The target is dihydroneopterin aldolase from Oceanospirillales.

Target sequence: MTPGHDSRDRIVIRNLQVPTLIGVYDFEREALQTLRMDLTLYTDIRAAGRSDDLADTLNYAAIAEAVVAFGAEARYELLEAFAEALCAELLVRFTADRLDMVLYKDGCIPGARGAELHLTRHRGGQADDRTEN

Starting antibody Fv, with each chain numbered sequentially: VH: DVQLQESGPSLVKPSQTLSLTCSVTGDSVSFGYWSWIRKFPGNRLEYMGYVSYDGSTYYNPSLKSRISITRDTSKNQYYLDLNSVTTEDTATYYCANGSLGYWGQGTLVTVSA VL: DIVLTQSPATLSVTPGNSVSLSCRASQSIENFLHWYQQKSHESPRLLIKYSSVLESGIPSRFRGRGRGTRFRLSINSVETEDFGMYFCQQWLLKSRTFGGGTKLEIK

Backbone model:
Amino acid sequence: MTPGHDSRDRIVIRNLQVPTLIGVYDFEREALQTLRMDLTLYTDIRAAGRSDDLADTLNYAAIAEAVVAFGAEARYELLEAFAEALCAELLVRFTADRLDMVLYKDGCIPGARGAELHLTRHRGGQADDRTEN
Amino acid sequence: DVQLQESGPSLVKPSQTLSLTCSVTGDSVSFGYWSWIRKFPGNRLEYMGYVSYDGSTYYNPSLKSRISITRDTSKNQYYLDLNSVTTEDTATYYCANGSLGYWGQGTLVTVSA
Amino acid sequence: DIVLTQSPATLSVTPGNSVSLSCRASQSIENFLHWYQQKSHESPRLLIKYSSVLESGIPSRFRGRGRGTRFRLSINSVETEDFGMYFCQQWLLKSRTFGGGTKLEIK
Repeated sequence: MTPGHDSRDRIVIRNLQVPTLIGVYDFEREALQTLRMDLTLYTDIRAAGRSDDLADTLNYAAIAEAVVAFGAEARYELLEAFAEALCAELLVRFTADRLDMVLYKDGCIPGARGAELHLTRHRGGQADDRTEN
Repeated sequence: DVQLQESGPSLVKPSQTLSLTCSVTGDSVSFGYWSWIRKFPGNRLEYMGYVSYDGSTYYNPSLKSRISITRDTSKNQYYLDLNSVTTEDTATYYCANGSLGYWGQGTLVTVSA
Repeated sequence: DIVLTQSPATLSVTPGNSVSLSCRASQSIENFLHWYQQKSHESPRLLIKYSSVLESGIPSRFRGRGRGTRFRLSINSVETEDFGMYFCQQWLLKSRTFGGGTKLEIK
């Protein structure tokens, strides 16, 4: 089943554009801003590499669509709250063991490219609590 | 909190266009996705389509030549137009948000001569 | 097109007993399946999202399971307010469809 699995196997989605309502200022609550996102989803890719079958891997098109849809529905003020909620959602919806996320909020600091947030979350008991009960 | 309310005619003649309005409060149609669903006699639900934050749409293929979903961000409303109706379009029509977690109360539309 | 088939069409149960409702997809939808309850003269109410995540405010006697093409909704110790229609609904990418429904009625 998992003998020889390289725990570093992963699918990376880079520079995903995510329109969302984000920020605390009045002008930020009146129009969407586009966050940029890098996602890394750790998963065993060996079965898909052998079968050439989409059913054996993470569907990165479905992941990207889920992220964009999440962003369109989200109304968070803090980047941290957005990131926490999105990571929790993705780990429930997809079978990745670990998710690394980098969010970029460009142009929010005068003289800087912007702010960025890095986080890592693992699929754990919180996401799987219902199956135990 | 978020509330949706359908309005429009309760009776439409065959071959005419069914036009409904959804008024949204507690959220903005400029963000997210905004859906129309209908429930036929006999309790079958059909997802009709949505309009998104950028004005793009998805329509159920069974309706694709007859349906239009649009929005007016200044009024915070979105609309359903269903062309060339027949008696088989008689249903209760619901508006709902993208996650289908918030629904309007529904409006019964009867298509009859 | 993704078709959702619910069974049984009608399920009769005595309050206090437990039931399980089935939903089958014509192709894999991962866990992108949601469950709704609709009582007479009411709008549908979301019970469970993503196959197994209980919506806020929904009693813990409701549980969802499944992935791929086979899904189940369980109600442990059915209460009188649980009678009504139950629908599964999928949304993979842009496509969204409902199952035909299961009527839960008093035995």

All structures and outcomes described here are computed predictions, and none comes from an experiment.

## Design 1: Heavy Asp27→Ser + Tyr53→Lys + Gly98→Arg

In the starting antibody, heavy Asp27 forms a salt bridge with target Arg75, heavy Tyr53 rests against target Pro19, Leu32 and Ala72, and heavy Gly98 grazes target Glu73. The triple mutant ranks far worse, and no reliable binding mode emerges. Removing an ion pair, placing a charge on a nonpolar patch and adding bulk could each be responsible.

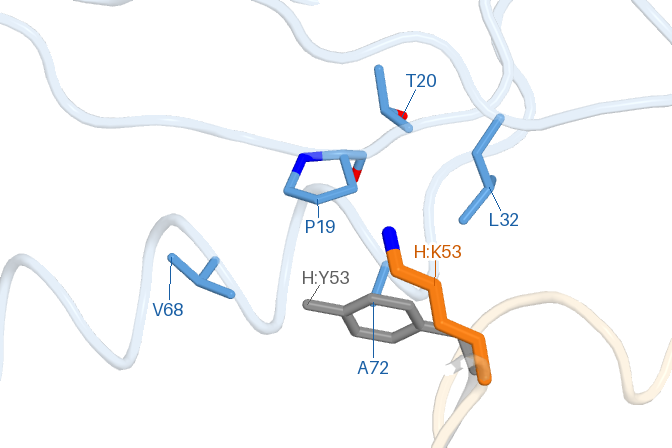
Heavy Tyr53→Lys is overlaid on the earlier pose near target Pro19, Leu32 and Ala72, with the old side chain gray, the new one orange and target residues blue. Each close-up shows one of several predicted models, with close polar atoms joined by dashes; a bond that most other predictions lack is treated as absent in the text.

## Design 2: Light Ser52→Trp

Light Ser52, in CDR-L2, has no lasting contact with the target. With tryptophan, predicted affinity is higher, and this becomes the best design so far. The indole finds no steady partner either, while light Asn31 and Leu93 lose their packing against target Arg93 and Ala62, respectively. The contacts do not explain the gain.

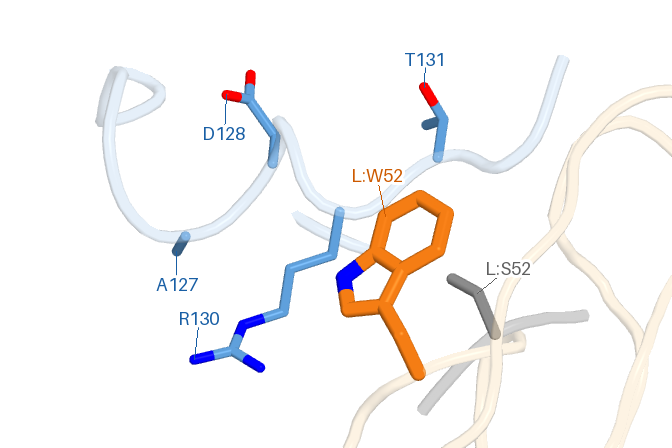
Light Ser52→Trp is shown near target Asp128, Arg130 and Thr131.

## Design 3: Heavy Tyr53→Gly

This mutation removes the CDR-H2 ring that covers target Pro19, Leu32 and Ala72. It is predicted to impair binding severely, leaving the antibody's placement uncertain. Glycine offers no side chain to bury against these nonpolar residues, so the ring is probably an anchor. Its loss may also contribute to the result of design 1.

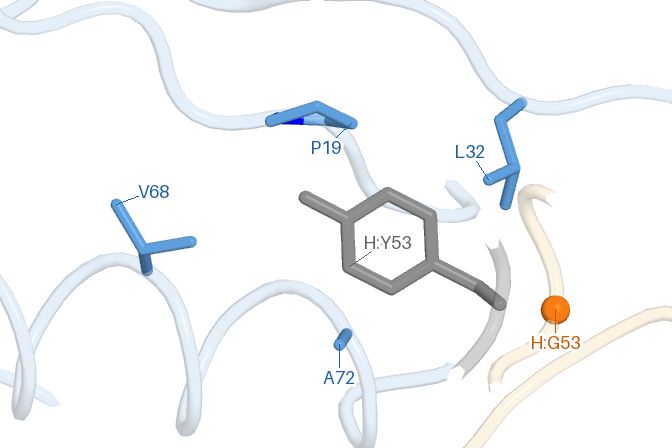
Heavy Tyr53→Gly is shown beside target Pro19, Leu32, Val68 and Ala72.

## Design 4: Light Asn31→Asp

Light Asn31, in CDR-L1, hydrogen-bonds to the backbone of target Val92. Aspartate, though nearly identical in shape, ranks far worse and yields no dependable model of the complex. A carboxylate beside a backbone carbonyl would be repelled and costly to strip of water, which may outweigh any attraction to nearby target Arg93.

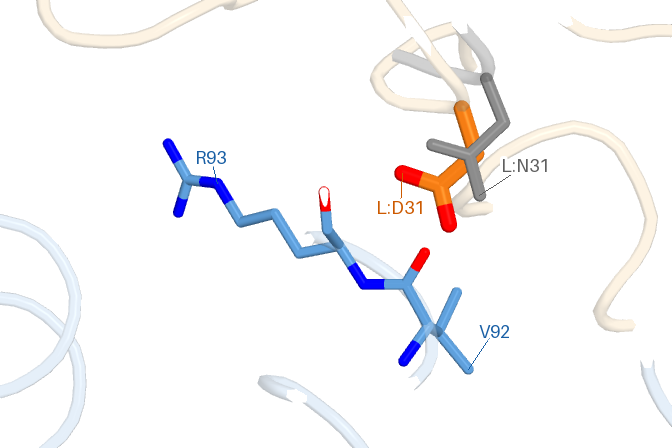
Light Asn31→Asp is overlaid on the earlier pose beside target Val92 and Arg93.

## Design 5: Heavy Ser28→Gly

Heavy Ser28, in CDR-H1, only brushes target Arg75. Predicted affinity is essentially unchanged, and the mutation is not kept. Glycine makes the same marginal contact, suggesting that the hydroxyl contributes little.

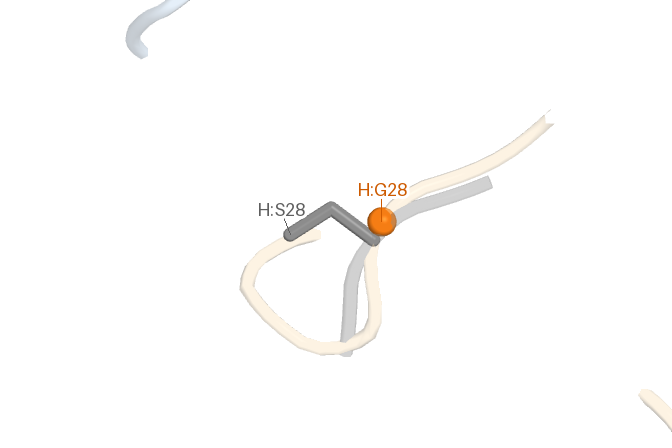
Heavy Ser28→Gly is shown with no target residue close enough to draw.

## Design 6: Light Phe32→Glu

The ring of light Phe32 lies against target Arg93, a helix residue. Glutamate is predicted to improve binding and joins light Trp52 in the best design so far. It still packs against Arg93 and adds a salt bridge to it, while light Leu93 regains contact with target Ala62. Pairing the arginine's charge without giving up packing is the likely benefit.

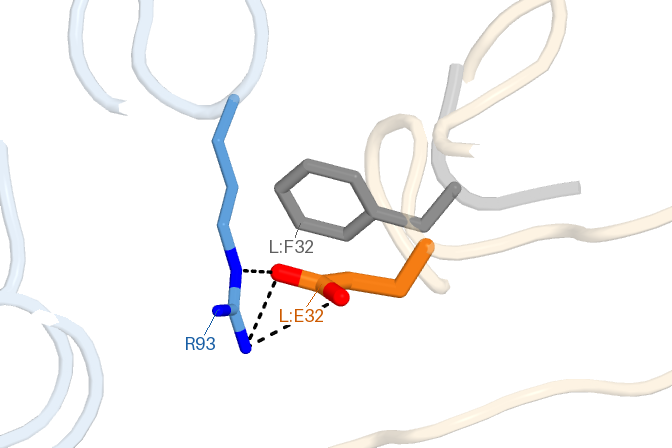
Light Phe32→Glu is shown beside target Arg93.

## Design 7: Heavy Phe31→Tyr + Gly32→Tyr + light Glu32→Asp

Heavy Phe31 nestles among target Leu21, Glu30, Ala31, Leu32 and Arg75. Heavy Gly32 shares a backbone hydrogen bond with target Ala72, and light Glu32 pairs with target Arg93. Together the mutations give a much lower predicted affinity, with no trustworthy pose. The tyrosines may crowd a close-fitting CDR-H1, and aspartate may be too short for the salt bridge, but these effects cannot be separated.

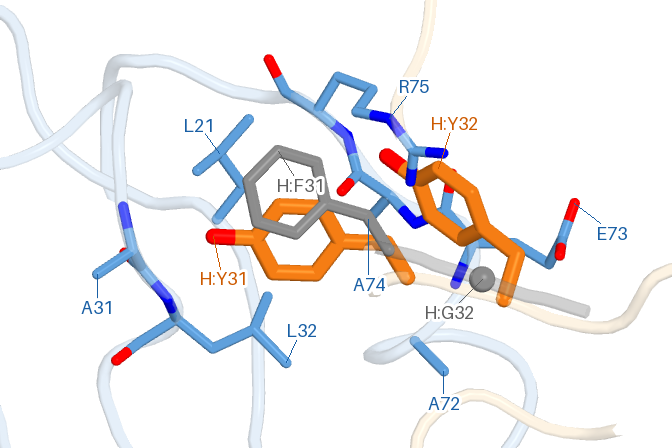
Heavy Phe31→Tyr + Gly32→Tyr is overlaid on the earlier pose near target Leu21, Leu32, Ala72 and Arg75.

## Design 8: Heavy Tyr33→Leu

Heavy Tyr33 lies along target Ala69, Ala72 and Glu73, and its backbone hydrogen-bonds to Glu73. The leucine variant ranks worse. The backbone bond survives, but the packing disappears, as does that of heavy Phe31 against target Arg75. Leucine seems to give up the ring's contacts without supplying anything in return.

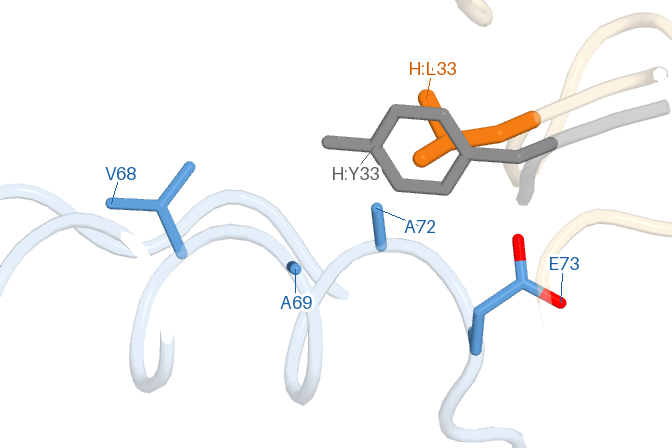
Heavy Tyr33→Leu is shown beside target Ala69, Ala72 and Glu73.

## Design 9: Heavy Tyr33→Phe + Gly98→Ser + light Tyr50→His

Heavy Tyr33 and Gly98 both meet target Glu73, the glycine only faintly. Light Tyr50 packs against target Glu89, Val92 and Arg93 and hydrogen-bonds to both charged residues. The combination is predicted to impair binding greatly.

Heavy Phe33 keeps target Ala69 and Ala72 but loses Glu73, which now hydrogen-bonds to heavy Ser98. Light His50 retains only target Arg93, and light Asn31 loses its bond to target Val92. New hydrogen bonds from light Glu30 to target Asn59 and light Trp52 to the Val92 backbone evidently do not compensate. Reduced coverage by the smaller histidine is one plausible cause among several.

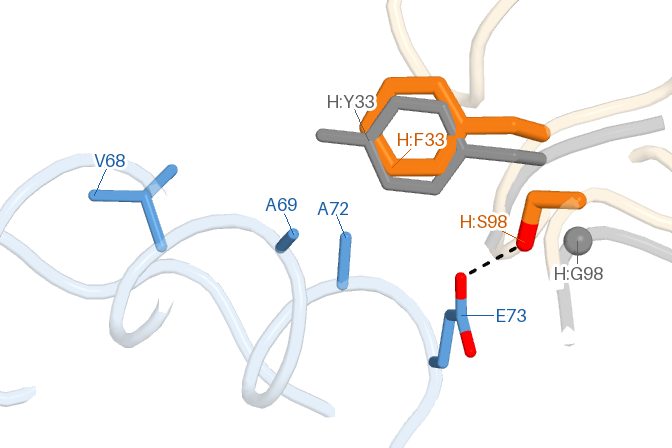
Heavy Tyr33→Phe + Gly98→Ser is shown near target Ala69, Ala72 and Glu73.

## Design 10: Light Trp52→Ser

In the best design so far, light Trp52 leans on Asp129 and Arg130 in the target's C-terminal tail. Restoring serine leaves the ranking about the same, and tryptophan stays. Serine has no stable contact, so this tail packing appears to be worth little, and the earlier gain may depend on context.

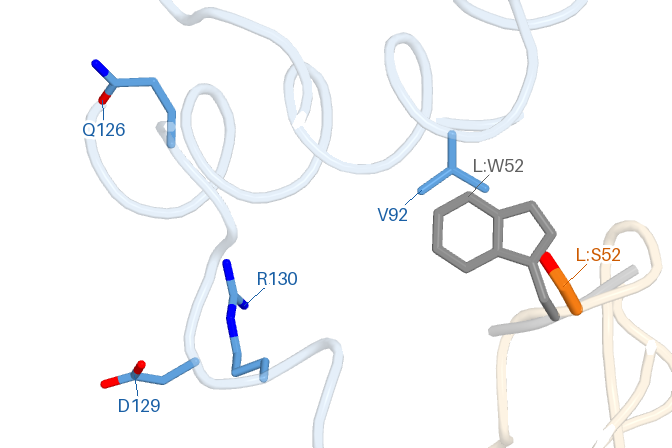
Light Trp52→Ser is shown near target Val92, Asp129 and Arg130.

## Design 11: Light Asn31→Gly

Light Asn31 now touches target Arg93 as well as bonding to the backbone of target Val92. Glycine makes no appreciable difference to predicted affinity and is not adopted. Both contacts vanish, which suggests that the penalty for aspartate comes from its charge more than from a missing hydrogen bond.

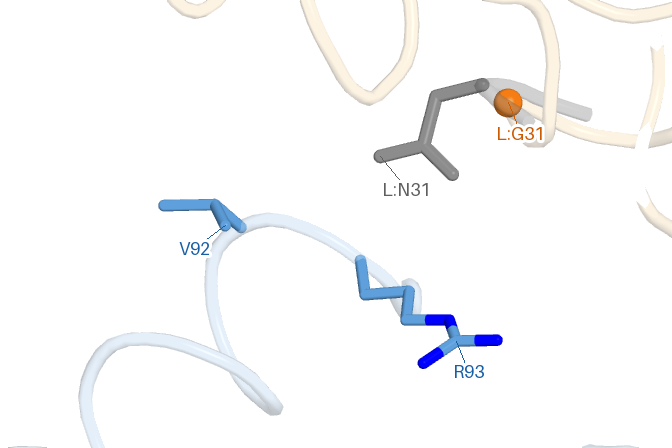
Light Asn31→Gly is shown beside target Val92 and Arg93.

## Design 12: Heavy Ser30→Ala

Heavy Ser30 makes only glancing contact with target Leu32. The alanine variant ranks about level with the best design so far, which is retained. Contact remains minimal, as expected of a peripheral position whose hydroxyl has no partner on the target.

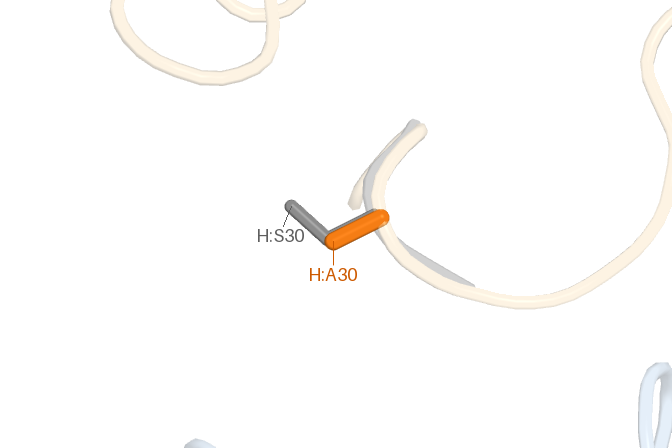
Heavy Ser30→Ala is shown with no target residue within drawing range.

## Design 13: Heavy Tyr33→Ser + light Asn31→Phe + Tyr50→Trp

Heavy Tyr33 covers target Ala69, Ala72 and Glu73. Light Asn31 contacts target Val92 and Arg93, and light Tyr50 spans those two and Glu89. With all three replaced, predicted affinity is higher, making this the best design so far.

Heavy Ser33 keeps the backbone bond to target Glu73 and adds a side-chain hydrogen bond, which leucine cannot make. Light Trp50 preserves the tyrosine's packing without its hydrogen bonds, and light Phe31 lies against target Arg93 and Thr131. The light framework also engages the target's tail, with Gly66 bonding backbone to backbone with Arg130, and Arg67 touching Thr131. Heavy Phe31 and light Leu93 lose packing against target Arg75 and Ala62, respectively. Broader aromatic coverage and the new bonds may both help, but no single mutation can be credited.

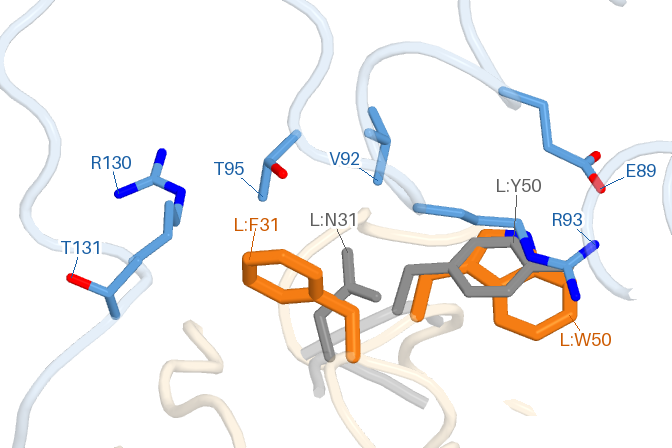
Light Tyr50→Trp + Asn31→Phe is shown near target Glu89, Val92, Arg93 and Thr131.

## Design 14: Light Phe31→Leu

Light Phe31 bridges target Arg93 and Thr131. Leucine lowers predicted affinity. It keeps Arg93 but touches Arg130 in place of Thr131, and light Arg67 also loses Thr131. A flat ring probably fits between helix and tail better than a branched chain does.

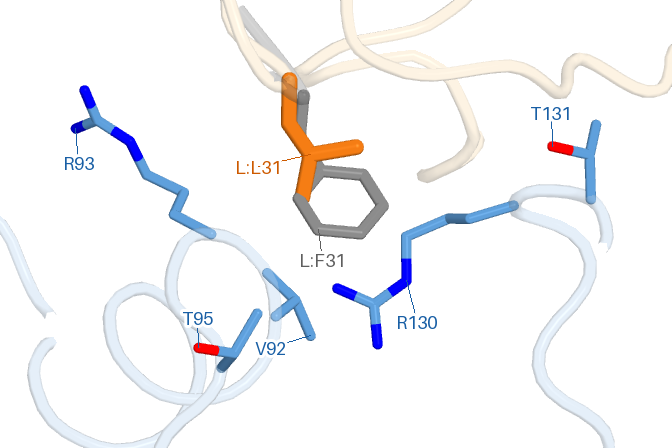
Light Phe31→Leu is shown near target Arg93, Arg130 and Thr131.

## Design 15: Heavy Gly32→Val

Heavy Gly32 comes close enough to target Ala72 for their backbones to hydrogen-bond. Valine ranks far worse, and the complex can no longer be modelled with confidence. There is probably no room for its side chain, an explanation that also fits the tyrosine in design 7.

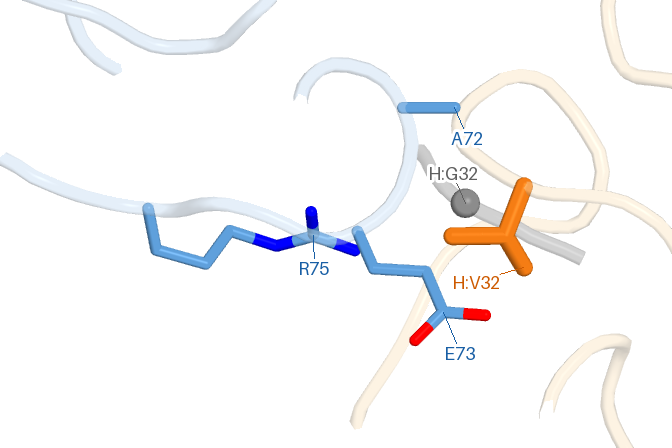
Heavy Gly32→Val is shown beside target Ala72, Glu73 and Arg75.

## What the predictions favor

The overall best is design 13, carrying heavy Tyr33→Ser and light Asn31→Phe + Phe32→Glu + Tyr50→Trp + Ser52→Trp. It ranks far better than the start, and its interface is predicted with confidence.

Final sequence: VH: DVQLQESGPSLVKPSQTLSLTCSVTGDSVSFGSWSWIRKFPGNRLEYMGYVSYDGSTYYNPSLKSRISITRDTSKNQYYLDLNSVTTEDTATYYCANGSLGYWGQGTLVTVSA VL: DIVLTQSPATLSVTPGNSVSLSCRASQSIEFELHWYQQKSHESPRLLIKWSWVLESGIPSRFRGRGRGTRFRLSINSVETEDFGMYFCQQWLLKSRTFGGGTKLEIK

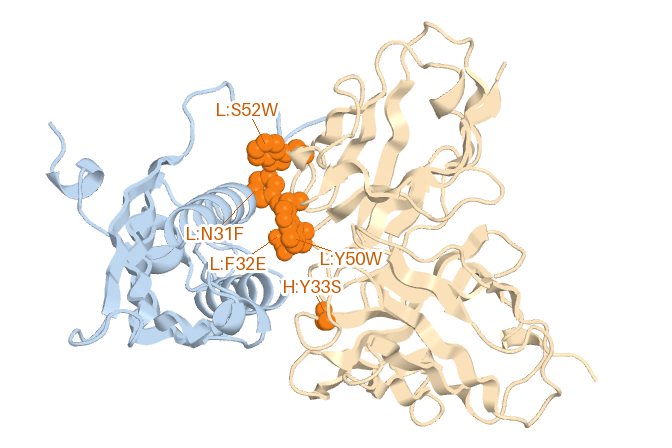
The final complex is shown with the target pale blue, the antibody pale orange and side chains that differ from the start as orange spheres.

On the heavy chain, the predictions favor an aromatic ring at 53 over target Pro19, Leu32 and Ala72, and glycine at 32 for close approach to Ala72. Position 33 can use either tyrosine's packing or, in the final combination, serine's hydrogen bond to target Glu73. Heavy Phe31 against target Leu21 and Leu32, and heavy Asp27 paired with target Arg75, persist, though neither is tested alone. Heavy 28 and 30 tolerate small replacements.

On the light chain, recognition centers on target Glu89, Val92 and Arg93. The favored arrangement is glutamate at 32 to pair with Arg93, a large aromatic at 50 to span all three, and phenylalanine over leucine at 31. Contacts with the target's tail, including a salt bridge from light Arg63 to Asp129, deserve more caution, since such tails are often mobile and light Trp52 can be removed with little predicted effect in design 10.

The predictions argue against bulk at heavy 32, removal of the ring at heavy 53, leucine at heavy 33 and a negative charge at light 31, even though one is favored at neighboring light 32.